# Mutations in a minibinder designed against a histidine phosphatase family protein

The target is a histidine phosphatase family protein from Pseudomonadota.

Target sequence: MVNQETDKMFELILMRHAKSDWSSHTADIDRPLNDRGARDAIRMGAYLNQMNLVPDRMVVSTAQRTRETASLLLNHLPLDEKNIIFDRQLYLADRETLCETIESYANDSQRLLILAHNPGMDYIVSYLASSAPPLSSSGKLMTTCAAACFSLDSLDALKKPGQAVLKNLIRPKEIVDNV

Starting binder sequence: MSLEEQRDEVEQEIDDLMDLMDMIERKIRRLRRTGGPQADIRALERELRRFGRRLRRAIRLQYRVEAAIRAQ

The predicted pose of the binder on its target:
Amino acid sequence: MVNQETDKMFELILMRHAKSDWSSHTADIDRPLNDRGARDAIRMGAYLNQMNLVPDRMVVSTAQRTRETASLLLNHLPLDEKNIIFDRQLYLADRETLCETIESYANDSQRLLILAHNPGMDYIVSYLASSAPPLSSSGKLMTTCAAACFSLDSLDALKKPGQAVLKNLIRPKEIVDNV
Amino acid sequence: MSLEEQRDEVEQEIDDLMDLMDMIERKIRRLRRTGGPQADIRALERELRRFGRRLRRAIRLQYRVEAAIRAQ
Repeated sequence: MVNQETDKMFELILMRHAKSDWSSHTADIDRPLNDRGARDAIRMGAYLNQMNLVPDRMVVSTAQRTRETASLLLNHLPLDEKNIIFDRQLYLADRETLCETIESYANDSQRLLILAHNPGMDYIVSYLASSAPPLSSSGKLMTTCAAACFSLDSLDALKKPGQAVLKNLIRPKEIVDNV
Repeated sequence: MSLEEQRDEVEQEIDDLMDLMDMIERKIRRLRRTGGPQADIRALERELRRFGRRLRRAIRLQYRVEAAIRAQ
């Protein structure tokens, strides 16, 4: 008999908020999504549902643009709102803070979605991935509304670089329409 | 590159600059609140101005690309 101490096999979705309205003069926590960002968020929620990537818990930065992204994901993503947590620590969080937040919520989740901001999202995805993540056609990693889907054998994967398997990296522009 | 691809690229550039500038502004507010070194604050303000110039150029480009798309 093989006894696995882990564990805790779990899936992690790291998501950047959708496109925000650039016409806001001040860069601040209250900047909303633009119309294209709203459509992308709805489309991503539908795609995550279609691909059976429904999280059991979502932890979302308190910025307006991340709140709006989360709300619009729910148009098609069957997650109860009680399983959505808003955490101010995620507002413009760096990689270390993102890792700490994941550790804080992982014990209660089999598939955790973290919705936050760049450049922290670029950094944590590059840090965790065991192989080079795919870049967009414009050479960018975490574009707006992108979702990076990881499988982690244990939370120890957060402790050093290159320890998690990137299963999918989904960008709204790259979704093939299901007509 | 198509006009629609150009629009997507410039929109992404704007989104990246906005998040980066938000982060810099938050760092400045934190340093001021905690009495951090003025030299650090000035360096961040300098970066913020540099990114602000890039942002304004990107916004002007976005305007031109959107106009070209409407003319199609």

All structures and binding outcomes described here are computed predictions, not measurements.

## Asp16 to Ala

In this model, Asp16 to Ala appears to leave the binder far worse at binding the target. Asp16, on the binder's first helix, forms salt bridges with target Arg16 and Lys140. Alanine has no charge to offer them, and the candidate cannot be placed reliably on the target. The starting design is kept.

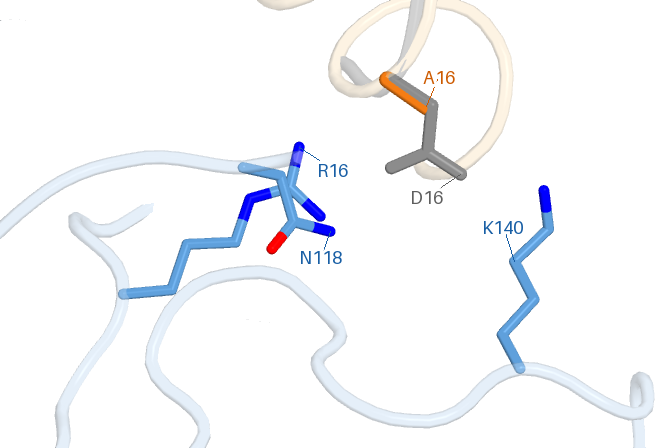
Asp16 to Ala, laid onto the earlier design's pose, with the old side chain in gray, the new one in orange and target Arg16, Asn118 and Lys140 in blue. Here and below, any dashes link polar atoms that lie close in one sampled model; the text goes by what most predictions agree on, which may be fewer bonds.

## Asp16 to Glu

Introducing Asp16 to Glu into the binder sharply lowers its predicted affinity. Glutamate keeps the charge that pairs with target Arg16 and Lys140 but is longer by one methylene, and no dependable complex emerges. This suggests that reach matters here as well as charge. Asp16 stays.

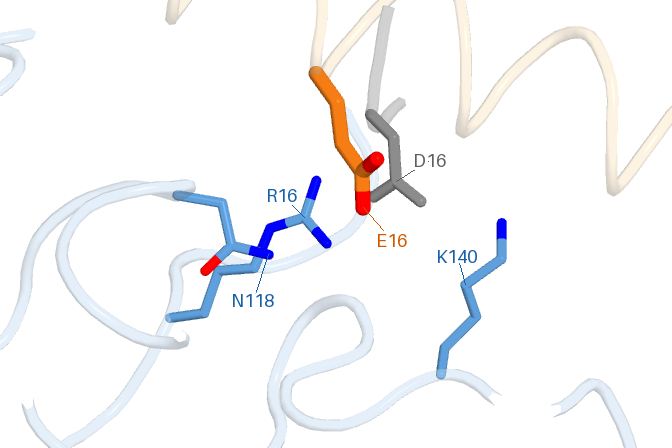
Asp16 to Glu, with target Arg16, Asn118 and Lys140.

## Asp15 to Ser

For the Asp15 to Ser candidate, the computed strength of binding shrinks greatly. Binder Asp15 lies against target Lys19 and Thr144, with a salt bridge to the former and a hydrogen bond to the latter, while its backbone bonds to target Arg16. With serine, the binding mode is uncertain. A short, neutral side chain probably suits these basic surroundings poorly, and the mutation is dropped.

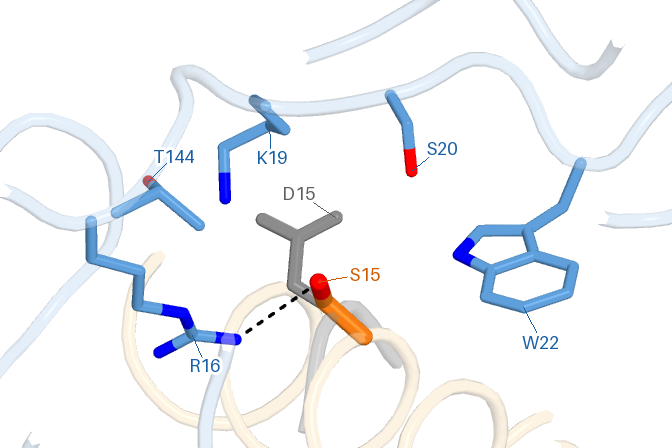
Asp15 to Ser, with target Arg16, Lys19, Ser20, Trp22 and Thr144.

## Asp8 to Glu

Our model estimates that Asp8 to Glu diminishes binding. Asp8, early in the binder's first helix, rests against target Lys173 and forms a salt bridge with it. The glutamate candidate has no well-defined placement, so the longer acid may fit less well despite its identical charge. The starting design remains the best design so far.

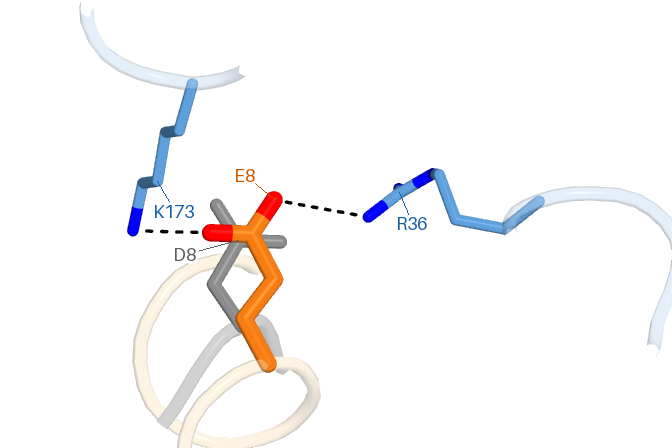
Asp8 to Glu, with target Arg36 and Lys173.

## Met23 to Glu

Given Met23 to Glu, the model expects binding that is greatly diminished. Met23, further along the binder's first helix, makes a nonpolar contact with target Pro119. Putting a carboxylate against a proline ring would probably strip it of water without supplying a partner, and the candidate yields no trustworthy complex. It is set aside.

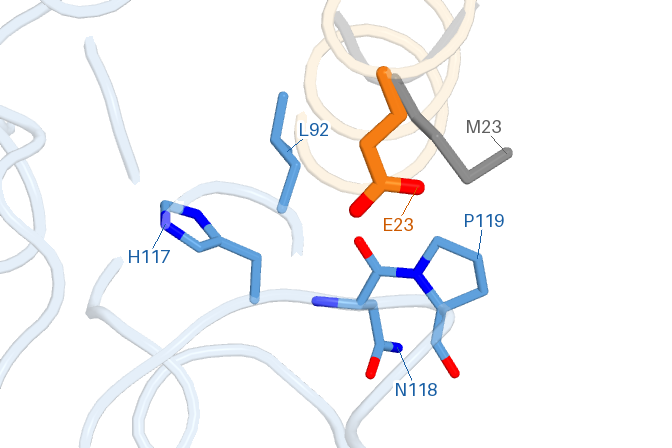
Met23 to Glu, laid onto the earlier design's pose, with target Leu92, His117, Asn118 and Pro119.

## Gln62 to Gly

In this model, Gln62 to Gly appears to leave the binder far better at binding the target. Gln62, on the binder's second helix, lies against target Trp22 and hydrogen bonds to it, whereas glycine only grazes that residue.

Contacts also shift along the first helix. Binder Asp8 and Glu11 gain salt bridges with target Lys19, while binder Asp15 loses its own, along with its hydrogen bonds to target Arg16 and Thr144. Removing the side chain may let the binder settle more comfortably around the tryptophan. This candidate becomes the best design so far.

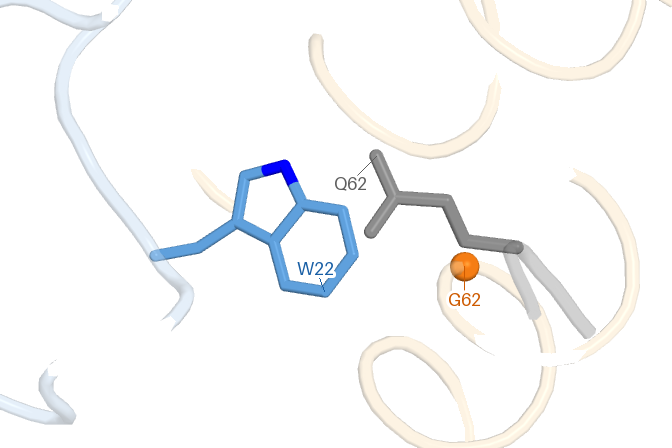
Gln62 to Gly, with target Trp22.

## Met23 to Tyr

Introducing Met23 to Tyr into the binder raises its predicted affinity. Tyrosine keeps the contact with target Pro119 and also reaches target Asp94. Elsewhere, the backbone of binder Asp8 gains a hydrogen bond to target Lys19, binder Asp15 gains a salt bridge with target Arg31, and binder Glu11 loses a hydrogen bond to target Asn34. A broad ring plausibly covers the surface near the proline better than methionine does. Tyr23 is carried forward with Gly62.

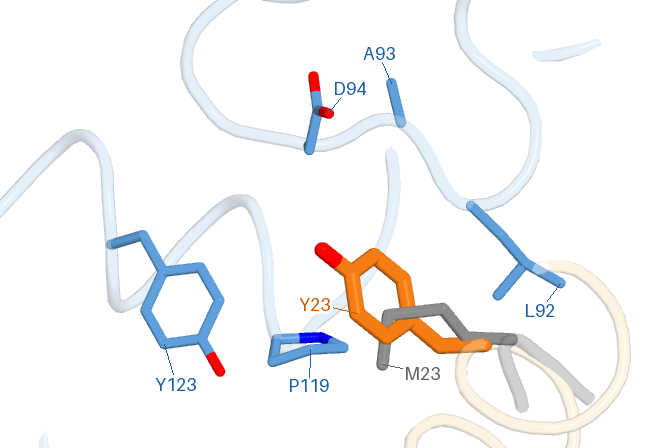
Met23 to Tyr, with target Leu92, Ala93, Asp94, Pro119 and Tyr123.

## Glu11 to Arg and Asp15 to Leu

For the candidate combining Glu11 to Arg and Asp15 to Leu, the modelled strength of binding shrinks greatly. Binder Glu11 forms salt bridges with target Lys19 and Arg36, and binder Asp15 pairs with target Arg31 and hydrogen bonds to target Ser20. The candidate cannot be positioned with confidence. Trading acids for a cation and a hydrocarbon probably conflicts with this basic surface, though neither mutation can be blamed alone. Both are dropped.

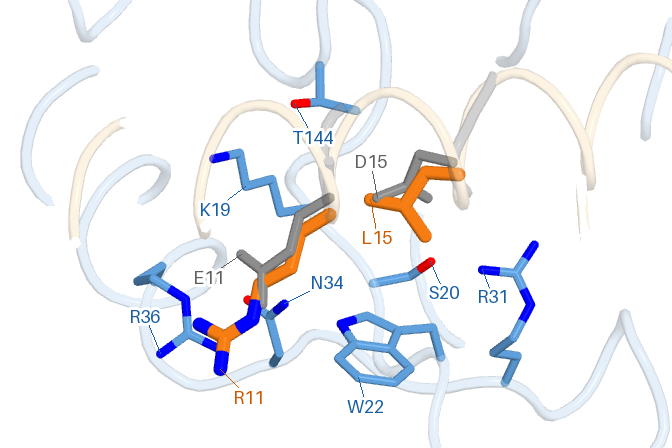
Glu11 to Arg and Asp15 to Leu, laid onto the earlier design's pose, with target residues including Lys19, Ser20, Arg31 and Arg36.

## Asp16 to Trp

Our model estimates that Asp16 to Trp strongly diminishes binding. The salt bridges to target Arg16 and Lys140 disappear, and the indole only brushes target Arg16, Asn118 and Asp122. Binder Gln12 also loses contact with target Lys140. Together with the alanine and glutamate candidates, this points to a need for a short acid, and Asp16 is retained.

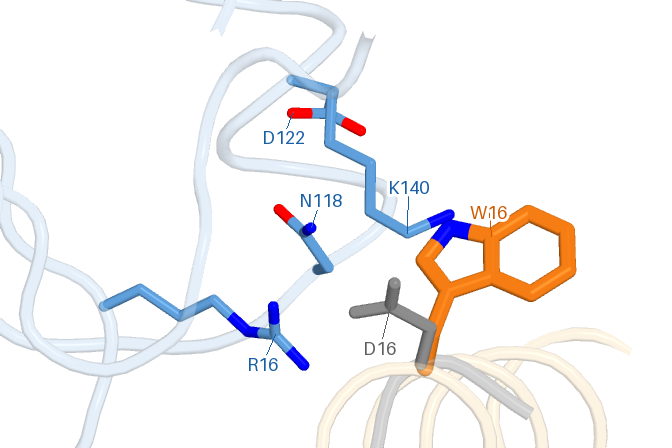
Asp16 to Trp, with target Arg16, Asn118, Asp122 and Lys140.

## Tyr63 to Met

Given Tyr63 to Met, the model expects binding that is essentially unaltered. At this position on the binder's second helix, either side chain rests against target Trp22, so the contact does not seem to require an aromatic ring. The best design so far keeps Tyr63.

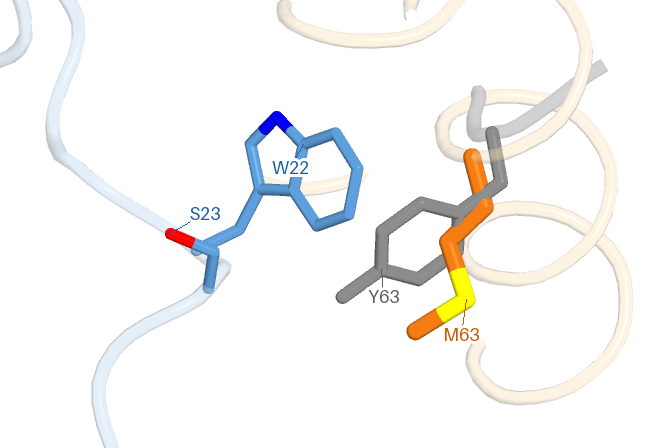
Tyr63 to Met, with target Trp22 and Ser23.

## Gln12 to Phe and Ile14 to Met

In this model, Gln12 to Phe together with Ile14 to Met appears to leave the binder worse at binding the target. Phenylalanine retains glutamine's contacts with target Lys140 and Thr143 and adds target Lys19, but cannot make its hydrogen bonds to target Thr144. Methionine meets target Trp22 as isoleucine does. Among other shifts, binder Asp15 loses its salt bridge with target Arg31. The missing polar contacts are a plausible cause, but the two mutations are not tested separately, and neither is kept.

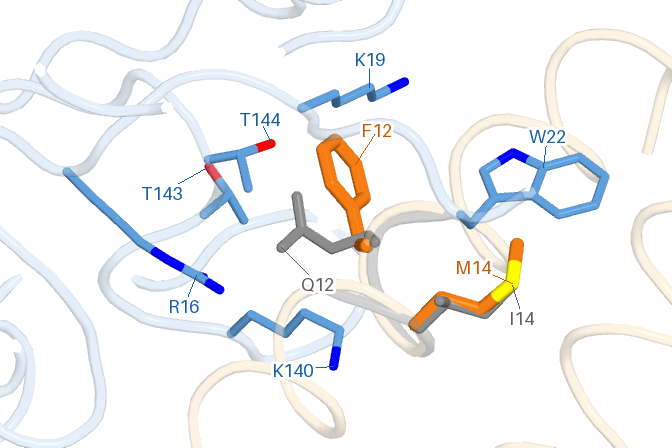
Gln12 to Phe and Ile14 to Met, with target residues including Lys19, Trp22, Lys140, Thr143 and Thr144.

## Asp19 to Arg

Introducing Asp19 to Arg into the binder steeply lowers its computed affinity. Binder Asp19 forms salt bridges with target Arg16, Arg31 and Arg65 and a hydrogen bond with target His17. A long, positive side chain would probably be both crowded and repelled in this cluster, and no reliable bound arrangement is found. Asp19 stays.

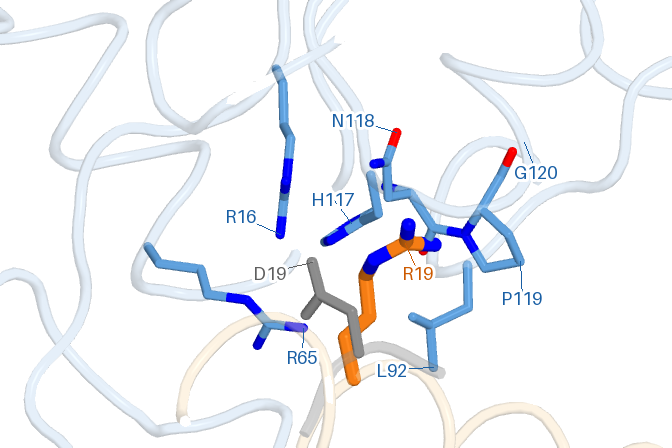
Asp19 to Arg, laid onto the earlier design's pose, with target residues including Arg16, Arg65, His117 and Asn118.

## Arg7 to Glu

For the Arg7 to Glu candidate, the predicted strength of binding persists at about the same level. Binder Arg7 sits close to the like charge of target Arg36, and glutamate turns that encounter into a salt bridge. However, binder Glu11 loses its contacts with target Trp22, and binder Asp8 loses its backbone hydrogen bond to target Lys19. The gains and losses may cancel, and the mutation is not adopted.

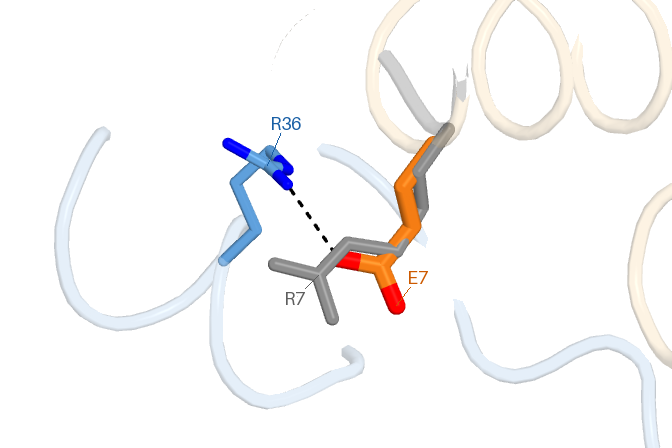
Arg7 to Glu, with target Arg36.

## Asp19 to Ala

Our model estimates that Asp19 to Ala greatly diminishes binding. Alanine touches target Asn118 but gives up the bonds to target Arg16, His17, Arg31 and Arg65. Since a small neutral residue fares badly here, as arginine does, the carboxylate itself appears to be what matters. The best design so far is unchanged.

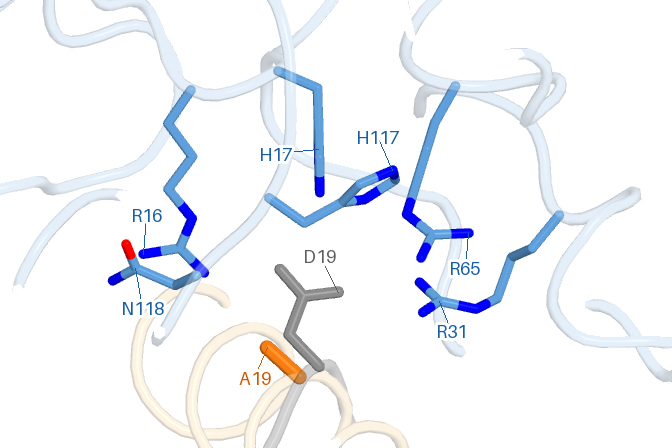
Asp19 to Ala, with target residues including Arg16, His17, Arg31, Arg65 and Asn118.

## Asp22 to Ala and Arg26 to Lys

Given Asp22 to Ala and Arg26 to Lys, the model expects binding that is improved. In the best design so far, binder Asp22 presses against another acid, target Asp28. Alanine keeps that contact without the charge and also meets target Leu92. One helical turn along, binder Arg26 lies against target Tyr91 and Leu92, whereas lysine hydrogen bonds to the backbone of that tyrosine. Relief of repulsion and the new bond may each contribute, but their shares cannot be separated. Both mutations are carried forward.

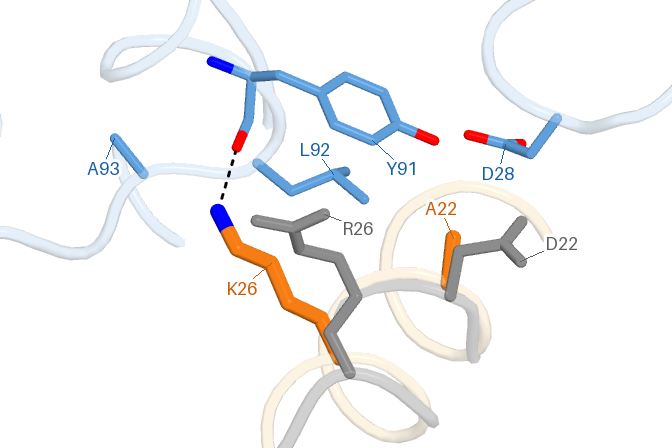
Asp22 to Ala and Arg26 to Lys, with target Asp28, Tyr91, Leu92 and Ala93.

## Tyr23 to Phe

In this model, Tyr23 to Phe appears to leave the binder no better or worse at binding the target. Phenylalanine preserves the contacts with target Asp94 and Pro119 and adds target Leu92 and Tyr123. The ring therefore seems to be the useful feature and the hydroxyl dispensable. The binder keeps Tyr23.

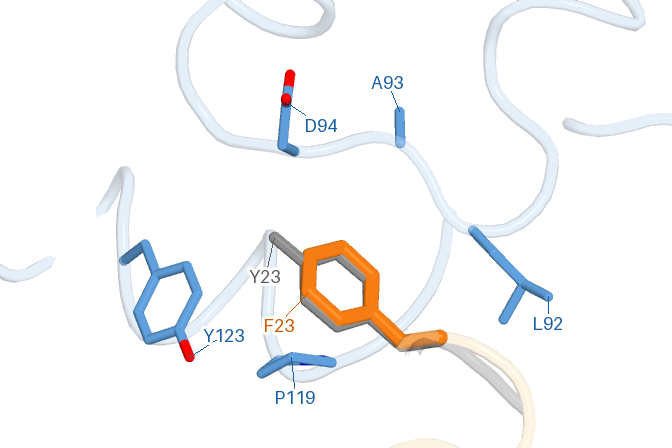
Tyr23 to Phe, with target Leu92, Ala93, Asp94, Pro119 and Tyr123.

## Gln12 to His

Introducing Gln12 to His into the binder keeps its predicted affinity about level. Histidine loses the contact with target Lys140 and the bond to the backbone of target Thr144, but sits against target Lys19, Thr143 and Thr144 and still hydrogen bonds to the last. That retained bond, which phenylalanine cannot make, may explain the tolerance. Gln12 stays.

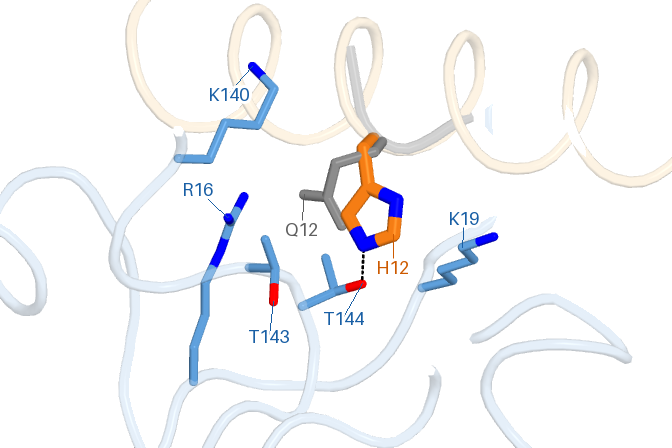
Gln12 to His, with target Arg16, Lys19, Lys140, Thr143 and Thr144.

## Gln38 to Arg and Tyr63 to Arg

For the candidate with Gln38 to Arg and Tyr63 to Arg, the modelled strength of binding holds roughly steady. Position 38, on the binder's second helix, makes no lasting contact with the target as either residue. At position 63, arginine lies against target Trp22 as tyrosine and methionine do, suggesting that various long side chains can serve. Neither mutation is adopted.

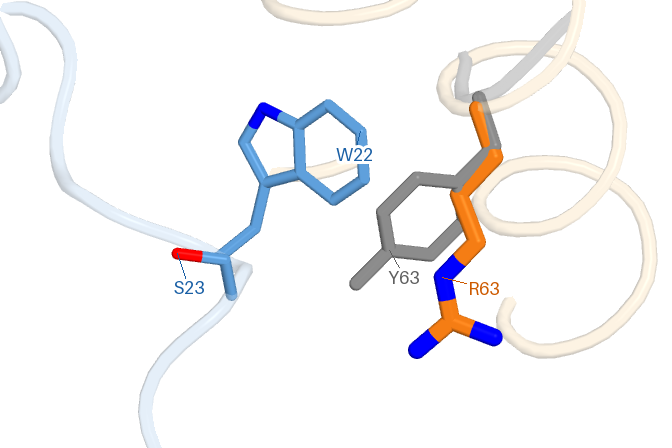
Tyr63 to Arg, with target Trp22 and Ser23.

## The final design and what the predictions favor

The best design overall carries Asp22 to Ala, Met23 to Tyr, Arg26 to Lys and Gln62 to Gly. It is predicted to bind far better than the starting design, and its interface is modelled with confidence.

Final binder sequence: MSLEEQRDEVEQEIDDLMDLMAYIEKKIRRLRRTGGPQADIRALERELRRFGRRLRRAIRLGYRVEAAIRAQ

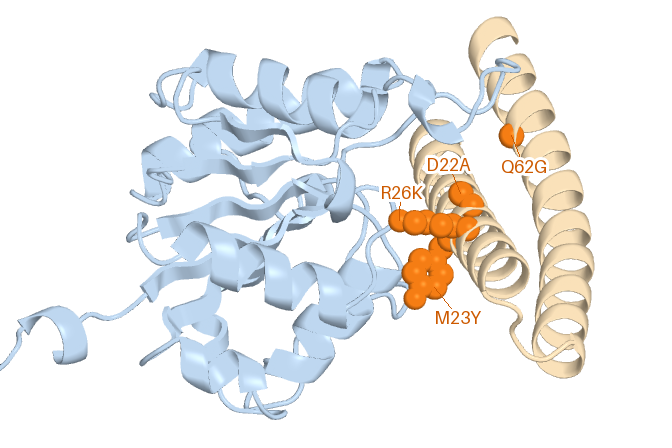
The whole final complex, with the target in pale blue, the binder in pale orange and the side chains that differ from the start as orange spheres.

The predictions favor a binder whose first helix presents an acidic face to the target's basic site. Binder Asp19 engages target Arg16, Arg31 and Arg65, and binder Asp16 pairs with target Arg16 and Lys140. Binder Asp8, Glu11 and Asp15 extend this network to target Lys19, Lys173, Arg36 and Arg31. At binder position 12, glutamine or histidine can supply a hydrogen bond to target Thr144.

Further along that helix, the preference for acids ends. The predictions favor tyrosine or phenylalanine at binder position 23, against target Pro119, and the combination of alanine at 22 and lysine at 26, near target Asp28 and Tyr91. Around target Trp22, they favor glycine over glutamine at binder position 62, with binder Ile14, Met18, Ile59 and a long or aromatic side chain at 63 providing the packing.

The changes to avoid, according to these predictions, are removing or reversing the charges in the middle of the first helix, lengthening binder Asp8 or Asp16 to glutamate, and placing an acid at binder position 23.